User: The target is a Brix domain-containing protein from the TACK group.

Target sequence: MTILITTSRRTNQRTRRLAKELSWVIPFSIKINRGHMSLDDLRRLMYVKGFSKLIIITSRRGNPCTINFLYPSLKKFEYFLTLEIVGLKLQVDSKTHTILNEIQLRYIGGDKRIFEKLKTFIGEYLYDPLRKNGIKGYLSIREGEGHTILQFEDMDGEPIYPLLKVVLMRNELWC

Starting minibinder: DLYSKYTNEQMQILDDVQDEAFDAGASKEEIKERMREVLEEMGLEDIYEEYVEVFIDDDDEED

The predicted pose of the binder on its target:
């Protein structure tokens, strides 16, 4: 089960970087540049290349805005989960470069609905032995002040970025 | 049928090279020239025009 990660057609360096860093920390995921591809073009690319799930990161005023989790169907994408990004820290911000080839999702706090949907979409446990230079870690769902925190961690509990502060949205339109 | 003409491994290489060029501040024309070189190295020079039209040339100003 391979996840494609990309951006909206209007994008920027920071949003592309978030997509790239997510691809490093989610096993079985690959980031591509969106270019001019329509959603129909993306669906066709996914069929040809064997992707079953899509993550699209939108931007607003030069910053990542929403992260959208989608399933392809015969005629369109079905929106499964949409999160507003209200805070972000990237590997580039902390001058780190980490790849995870094995993750365990775990719920510590925050919006339980977000945890349950992420578990369904990504999987509770992922291990890609073919991903080179990866280490084992967690994706921990934690309570924040007015938001939920998506925090990757190594086995020692040290933070691995990206870190996302998010709020659950209804399946809303692009920002 | 552009997407069937290159592998997932080739796709990742093309995207990584493009991202590096973006991050280094390369112009659109510099990126296109670099992509031509990479495609030629892959034996895929025949898809250059279509690839550039889809991924690099910016004729989509707003969605």
């Amino acid at each position: 089960m391979t996840i494609l990660i990309t951006t909206s057609r209007r994008t920027n360096q920071r949003t592309r970087r978030l997509a790239k860093e997510l691809s490093w920390v989610i096993p079985f995921s690959i980031k591509i540049n969106r270019g001019h591809m329509s959603l129909d073009d993306l669906r066709r690319l996914m069929y040809v290349k064997g992707f079953s799930k899509l993550i699209i990161i939108t931007s607003r005023r030069g910053n990542p805005c929403t992260i959208n989790f989608l399933y392809p169907s015969l005629k369109k994408f079905e929106y499964f989960l949409t999160l507003e990004i209200v805070g972000l820290k990237l590997q580039v911000d902390s001058k780190t470069h980490t790849i995870l080839n094995e993750i365990q999702l775990r719920y510590i706090g925050g919006d339980k609905r977000i945890f349950e949907k992420l578990k369904t979409f990504i999987g509770e446990y992922l291990y890609d032995p073919l991903r080179k230079n990866g280490i084992k870690g967690y994706l921990s769902i934690r309570e924040g002040e007015g938001h939920t925190i998506l925090q990757f961690e190594d086995m020692d509990g040290e933070p691995i970025y990206p870190l996302l502060k998010v709020v659950l949205m209804r399946n809303e339109l692009w920002c | 049928d552009l997407y069937s003409k290159y592998t997932n491994e080739q796709m990742q290489i093309l995207d990584d090279v493009q991202d590096e060029a973006f991050d280094a501040g390369a112009s659109k024309e510099e990126i296109k020239e670099r992509m031509r070189e990479v495609l030629e190295e892959m034996g895929l020079e025949d898809i250059y025009e279509e690839y550039v039209e889809v991924f690099i040339d910016d004729d989509d100003e707003e969605d």

All structures and binding changes here are computed predictions, not measurements.

The first mutant has tyrosine in place of the binder's Met11, histidine in place of Val54 and glutamine in place of Asp60. Met11 rests against the target's Ile32, Lys49 and Phe51, Val54 makes a backbone hydrogen bond with His36, and Asp60 has no lasting partner. What happens?

Advisor: Predicted binding is greatly reduced, and the binder finds no reliable placement. A rigid ring may not fit where flexible methionine does, though the other swaps could contribute.

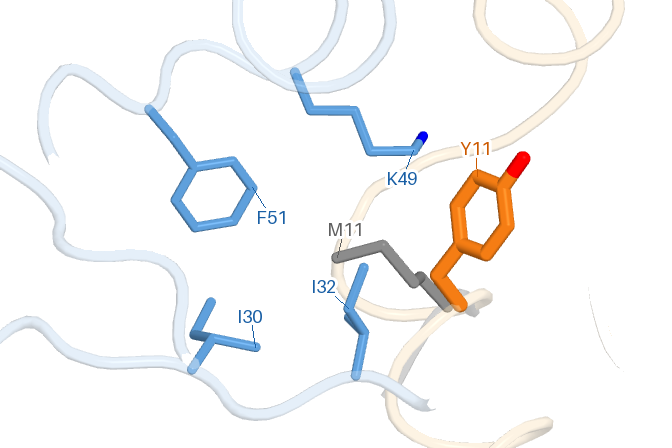
Tyrosine in place of Met11, overlaid on the earlier pose near Ile32, Lys49 and Phe51, with the old side chain gray, the new orange and target residues blue. The close-ups each come from a single predicted structure, whose polar contacts are dashed; the text follows the consensus of the predictions, so the two can differ.

User: What about phenylalanine in place of Tyr3 and serine in place of Asp15? Tyr3 lies against the target's Met37, Arg44, Leu45 and Val48, and Asp15 against Ile32.

Advisor: This is a poorer predicted binder. Phe3 keeps tyrosine's contacts and Ser15 adds hydrogen bonds to the target's Asn33, while the binder's Tyr6 stops packing against Lys49. These changes don't clearly explain the decline.

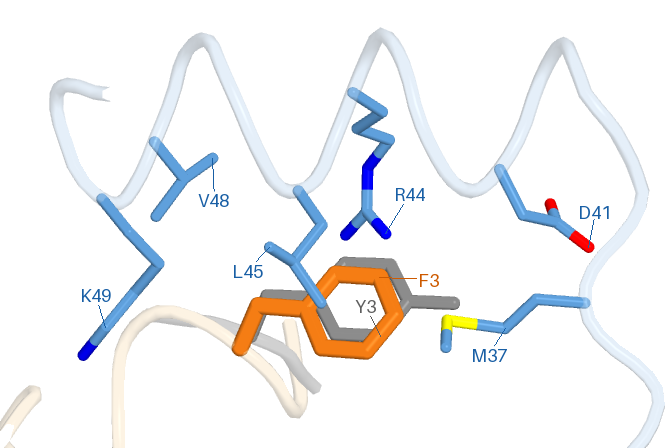
Phenylalanine in place of Tyr3, with target Met37, Arg44, Leu45 and Val48.

User: And aspartate in place of Ser4, phenylalanine in place of Tyr6 and asparagine in place of Asp15? The old residues respectively graze the target's Val48, hold Lys49 and touch Ile32.

Advisor: Predicted affinity decreases sharply. Asn15 adds contact with the target's Asn33, and Phe6 keeps the backbone bond to Lys49, but neither Phe6 nor the binder's Met11 packs against that lysine. Looser packing there may contribute.

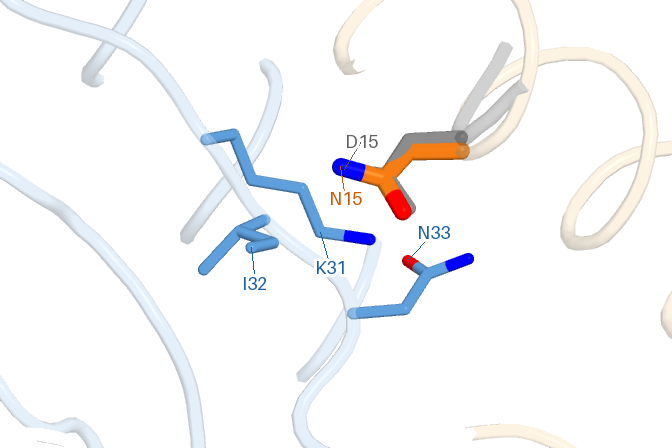
Asparagine in place of Asp15, with target Lys31, Ile32 and Asn33.

User: Take tryptophan in place of Met11, glutamine in place of Asp19, serine in place of Val54 and glutamine in place of Asp58. Asp19 forms salt bridges with the target's Arg16 and Lys31, Met11 sits against Ile32, and Val54 and Asp58 adjoin His36.

Advisor: The modelled interaction gets much weaker, and the binder docks differently. Trp11 lands on the target's His36, Ser54 near Thr11 and Gln58 on Asn12, while Gln19 hydrogen-bonds to Gln13 and Arg16. Added bulk at 11 and lost charge at 19 plausibly undermine the original arrangement.

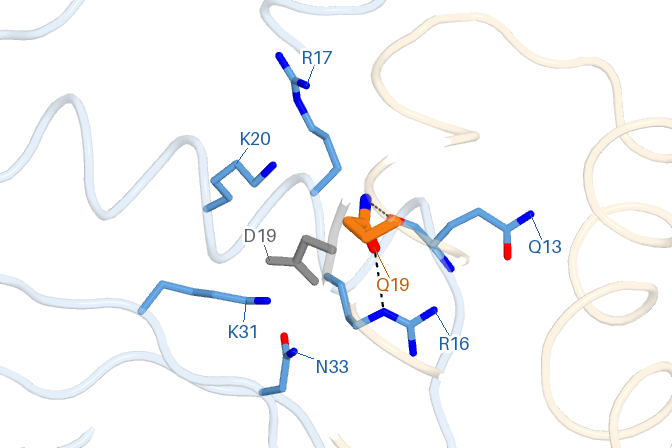
Glutamine in place of Asp19, with target Gln13, Arg16 and Lys31.

User: How about tyrosine in place of Asn8, glutamate in place of Asp19 and glutamate in place of Ile56? Asn8 bonds to the backbone of the target's Lys49, Asp19 bridges Arg16 and Lys31, and Ile56 brushes His36.

Advisor: It is far inferior by the score, with no dependable pose. Glutamate keeps the charge at 19, so side-chain length may matter, but either companion swap could be responsible.

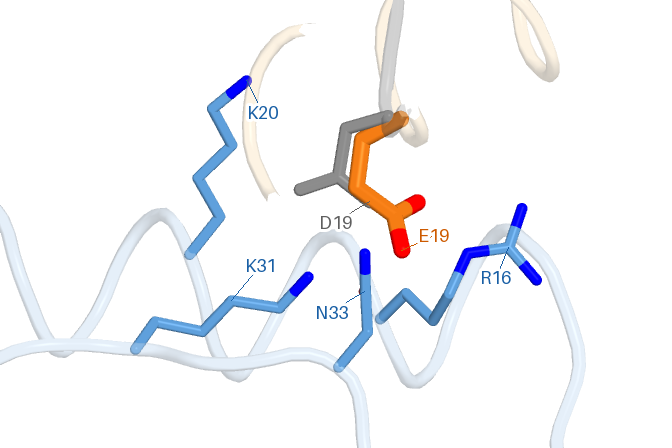
Glutamate in place of Asp19, overlaid on the earlier pose near target Arg16 and Lys31.

User: Suppose we put aspartate in place of Tyr6, leucine in place of Asn8 and leucine in place of Phe55. Tyr6 and Asn8 both hold the target's Lys49, and Phe55 leans on Met37.

Advisor: Predicted affinity decreases steeply, and the docking becomes uncertain. Disturbing two separate patches together may be too much.

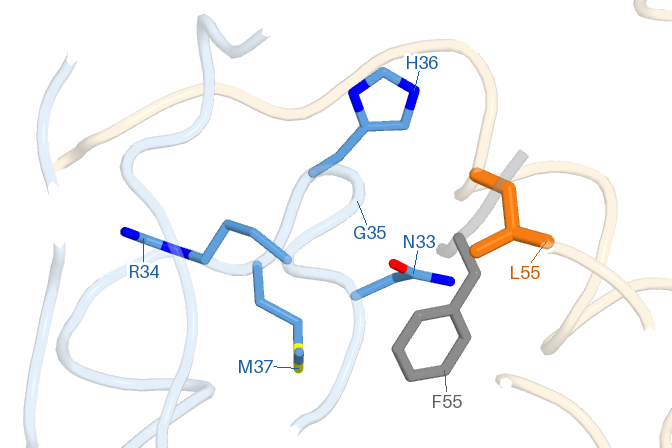
Leucine in place of Phe55, overlaid on the earlier pose near target Asn33 and Met37.

User: What of tyrosine in place of Phe22, which lies along the target's Arg16, with glutamate in place of Phe55, the partner of Met37?

Advisor: That makes a much poorer predicted binder, without a settled pose. A carboxylate is an unlikely match for methionine's nonpolar side chain, although the added hydroxyl at 22 cannot be cleared.

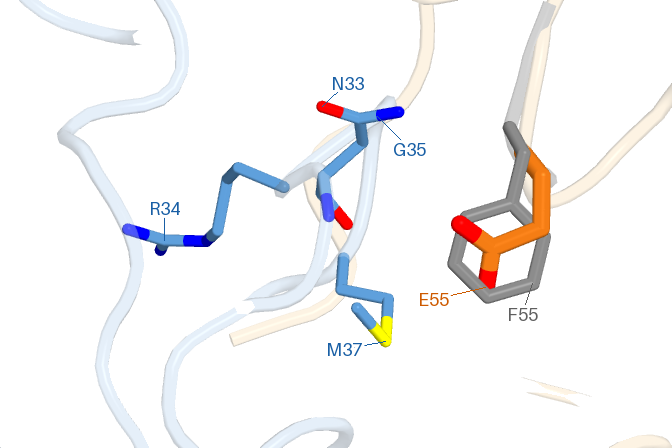
Glutamate in place of Phe55, overlaid on the earlier pose near target Asn33 and Met37.

User: Now histidine in place of Tyr3, methionine in place of Phe55 and glycine in place of Asp63? Tyr3 and Phe55 both contact the target's Met37, and Asp63 skims Arg9.

Advisor: The modelled interaction gets far weaker, and no convincing complex emerges. Both large rings beside the target's Met37 are replaced, probably leaving that surface poorly covered.

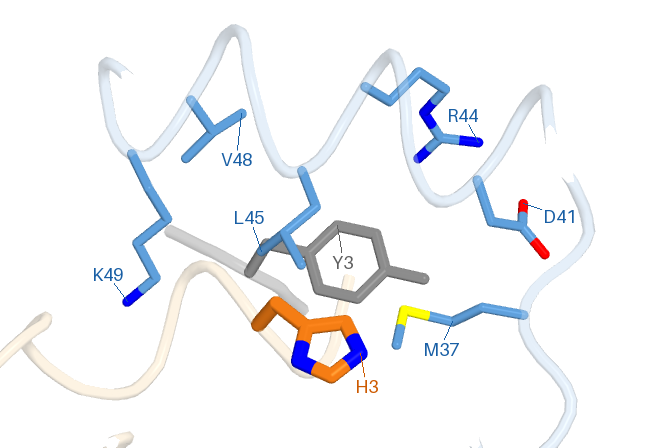
Histidine in place of Tyr3, with target Met37, Arg44, Leu45 and Val48.

User: Consider phenylalanine in place of Tyr3, aspartate in place of Gln12 and alanine in place of Glu53. Tyr3 covers the patch around the target's Leu45, Gln12 touches Ile30, and Glu53 hardly reaches His36.

Advisor: Predicted binding is improved, and this becomes the running best. Phe3 preserves the packing, so the hydroxyl appears dispensable, and Ala53 stays peripheral. Asp12 forms a salt bridge with the target's Lys20, and the binder's Asn8 gains contact with Phe51. The new charge pair may help, but no swap is isolated.

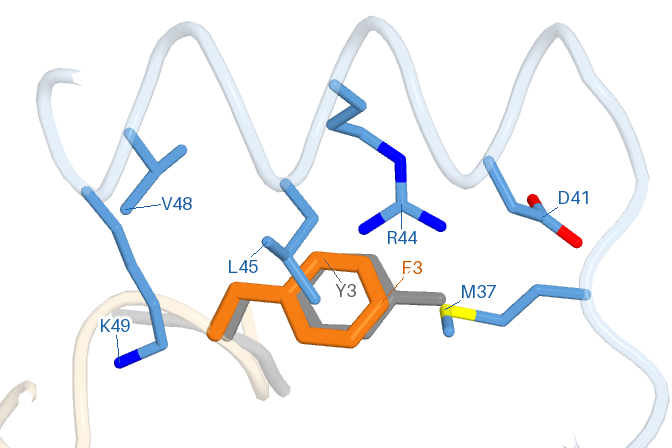
Phenylalanine in place of Tyr3, with target Met37, Arg44, Leu45 and Val48.

User: From there, what about serine in place of Asp15 and glycine in place of Gln18? Both old residues meet the target's Asn33, and Asp15 also touches Ile32.

Advisor: Predicted affinity decreases. Both positions leave the target's Asn33, with Ser15 bonding to Lys31's backbone instead. The binder's Asp12 and Asp23 lose their salt bridges to Lys20 and Arg16. Glycine tends to destabilize helices, which might explain the shift.

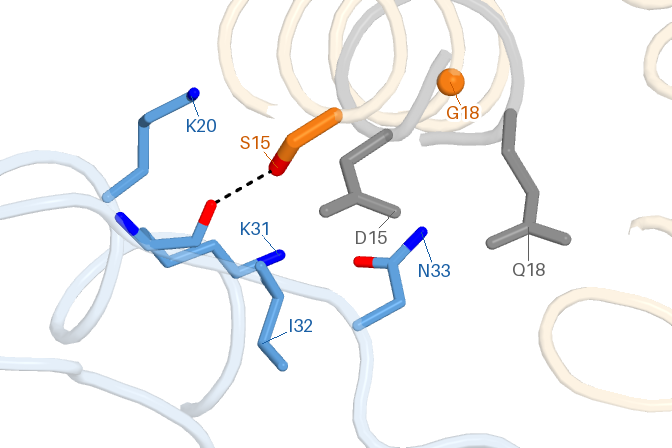
Serine in place of Asp15 and glycine in place of Gln18, with target Lys31, Ile32 and Asn33.

User: And serine in place of Phe3, with asparagine in place of each of Asp12, Asp57 and Asp58? Phe3 covers the target's Leu45 patch, Asp12 pairs with Lys20, and the other aspartates sit by His36.

Advisor: Predicted binding is severely reduced, leaving no trustworthy pose. Serine is probably too small for the patch, and the binder also sheds negative charge opposite a basic surface.

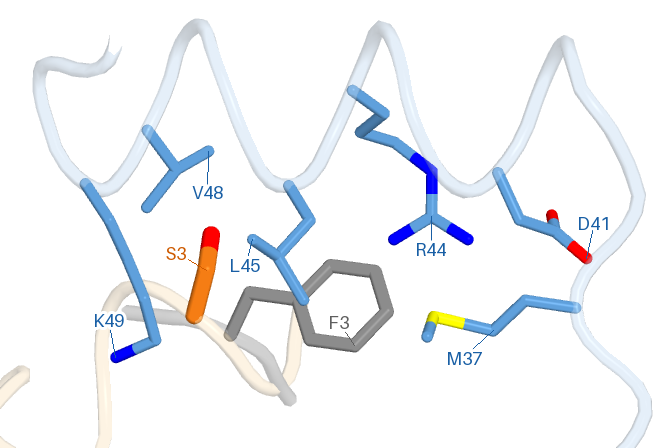
Serine in place of Phe3, overlaid on the earlier pose near target Met37, Arg44 and Leu45.

User: How does proline in place of Asp15 fare with glutamate in place of Asp23? Asp15 contacts the target's Ile32 and Asn33, while Asp23 touches Gln13 and pairs with Arg16.

Advisor: The mutant is markedly inferior by the score. Pro15 keeps only the target's Ile32, Glu23 loses the Arg16 salt bridge, and the binder's Gln18 releases Asn33. Proline lacks a backbone amide hydrogen and may distort the first helix.

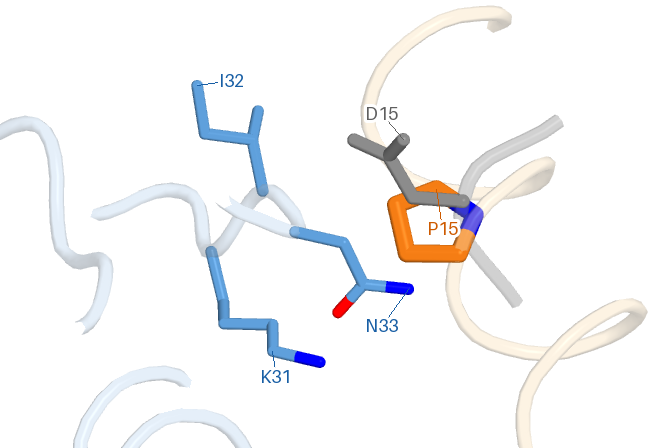
Proline in place of Asp15, with target Lys31, Ile32 and Asn33.

User: Try tyrosine in place of Asp1, isoleucine in place of Phe3, glutamate in place of Asp19 and valine in place of Ala53. Asp1 pairs with the target's Arg44, Phe3 packs there too, Asp19 bridges Arg16 and Lys31, and Ala53 grazes His36.

Advisor: Predicted affinity decreases greatly, and the binder's position is unresolved. Branched isoleucine may be a poor substitute for a flat ring, and glutamate at 19 again accompanies a large loss.

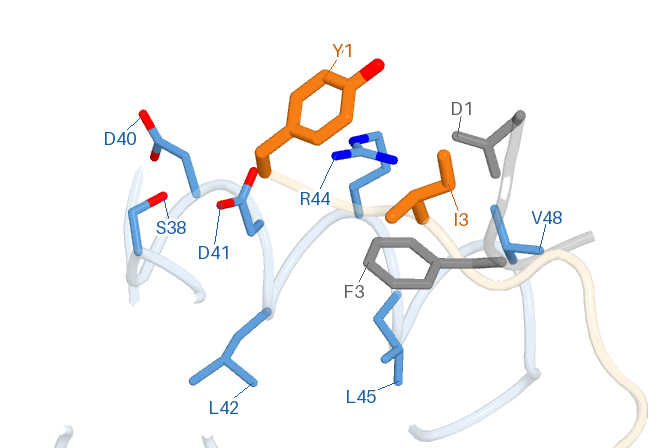
Isoleucine in place of Phe3 and tyrosine in place of Asp1, overlaid on the earlier pose near target Asp41, Arg44 and Leu45.

User: What about isoleucine in place of Phe3, methionine in place of Thr7, serine in place of Asp12 and histidine in place of Phe55? The phenylalanines share the target's Met37, Thr7 brushes Lys49, and Asp12 pairs with Lys20.

Advisor: This is a far poorer predicted binder, with no credible docking. Losing both phenylalanines is the likeliest cause, as smaller or more polar groups would offer less hydrophobic contact.

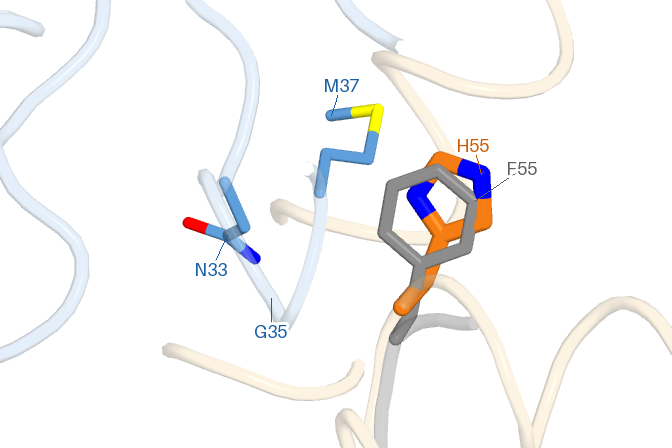
Histidine in place of Phe55, overlaid on the earlier pose near target Asn33, Gly35 and Met37.

User: And valine in place of Asp12, the partner of the target's Lys20, plus methionine in place of Phe22, which lies on Arg16?

Advisor: The modelled interaction gets stronger, so both swaps join the running best. Val12 packs against the target's Ile30, and Met22 stays on Arg16. The salt bridges from binder positions 12 and 1 disappear, so neither seems essential. Nonpolar contact with Ile30 may compensate, though Met22 could share the credit.

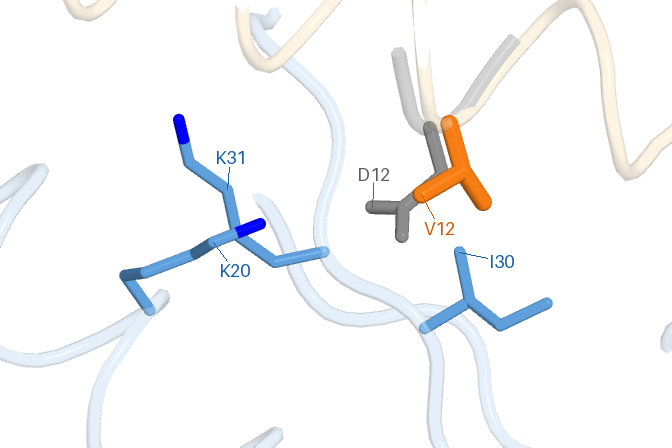
Valine in place of Asp12, with target Lys20, Ile30 and Lys31.

User: Take isoleucine in place of Met11, glutamate in place of Asp15, arginine in place of Gln18 and valine in place of Ile56. Met11 touches the target's Ile32, Lys49 and Phe51, and Asp15 now engages Lys31 through Asn33. Gln18 skims Asn33, and Ile56's backbone bonds to His36.

Advisor: Predicted binding is heavily reduced. Glu15 keeps the salt bridge to the target's Lys31, but Ile11 misses Phe51 and Val56 leaves His36. Arg18 brings positive charge close to Arg16 and Lys31, and the binder's Asp19 loses its Arg16 bridge. Repulsion is a plausible contributor.

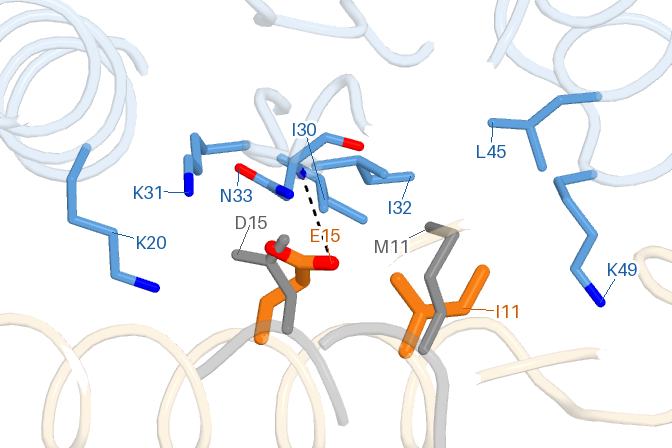
Glutamate in place of Asp15 and isoleucine in place of Met11, with target Lys31, Ile32, Asn33 and Lys49.

User: How about methionine in place of Tyr6, valine in place of Asn8, serine in place of Asp15 and tyrosine in place of Asp58? Tyr6 and Asn8 hold the target's Lys49, Asp15 engages Lys31 through Asn33, and Asp58 touches His36.

Advisor: Predicted affinity increases, making this the running best. Met6 keeps the backbone bond to the target's Lys49, and Val8 packs against Ile30, Lys49 and Phe51, while the binder's Met11 trades Lys49 and Phe51 for Leu45. Ser15 hydrogen-bonds to Asn33, and Tyr58 covers Gly35 and His36. Serine at 15 appeared in two poorer mutants, so the new packing at 8 and 58 seems the likelier source of the gain.

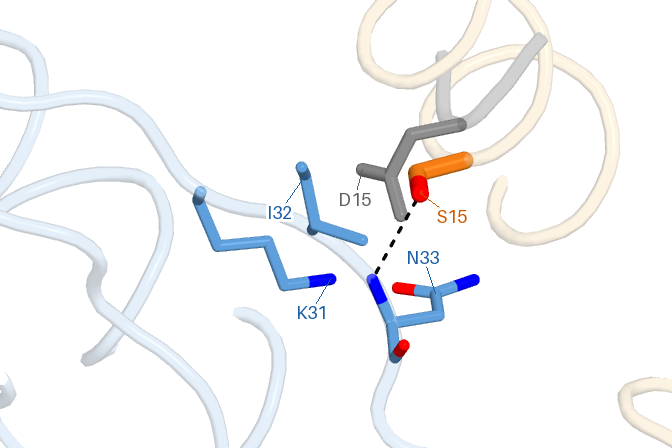
Serine in place of Asp15, with target Lys31, Ile32 and Asn33.

User: Which design is best overall?

Advisor: That last mutant, a far better predicted binder than the start, with a confidently modelled interface. It carries Phe3, Met6, Val8, Val12, Ser15, Met22, Ala53 and Tyr58.

Final sequence: DLFSKMTVEQMVILSDVQDEAMDAGASKEEIKERMREVLEEMGLEDIYEEYVAVFIDYDDEED

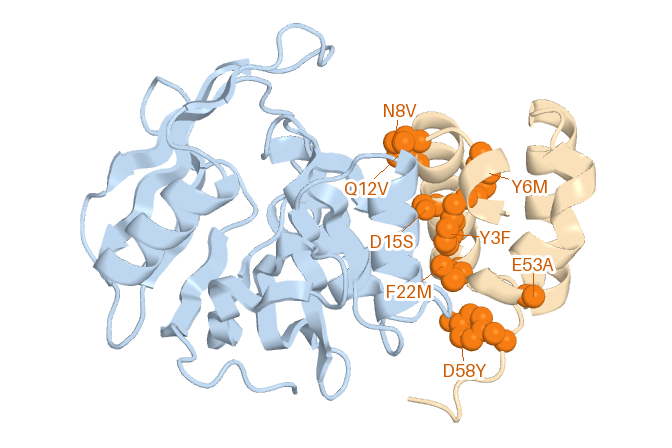
The whole final complex, with the target pale blue, the binder pale orange and side chains that differ from the start as orange spheres.

User: So what does this target want from a binder?

Advisor: Every mutant combines swaps, so individual preferences remain inferences. The predictions favor phenylalanine or tyrosine at binder position 3, against the target's Met37, Arg44 and Leu45, and phenylalanine at 55, also on Met37. They favor methionine at 11 against Ile32, with compact valines at 8 and 12 covering Ile30 and, from 8, Phe51.

The target's basic face appears to suit aspartate at binder position 19, between Arg16 and Lys31, supported by Asp23 and with Met22 lying along Arg16. Serine or aspartate at 15 can engage Asn33. Backbone bonds from the binder's Phe3 and Met6 hold Lys49, while Val54's backbone and Tyr58's ring meet His36.

The predictions argue against small, branched or polar replacements for the rings at 3 and 55, large rings at 11, and a longer or neutral side chain at 19. They also disfavor proline or glycine within the first helix, and positive charge facing the target's Arg16 and Lys31.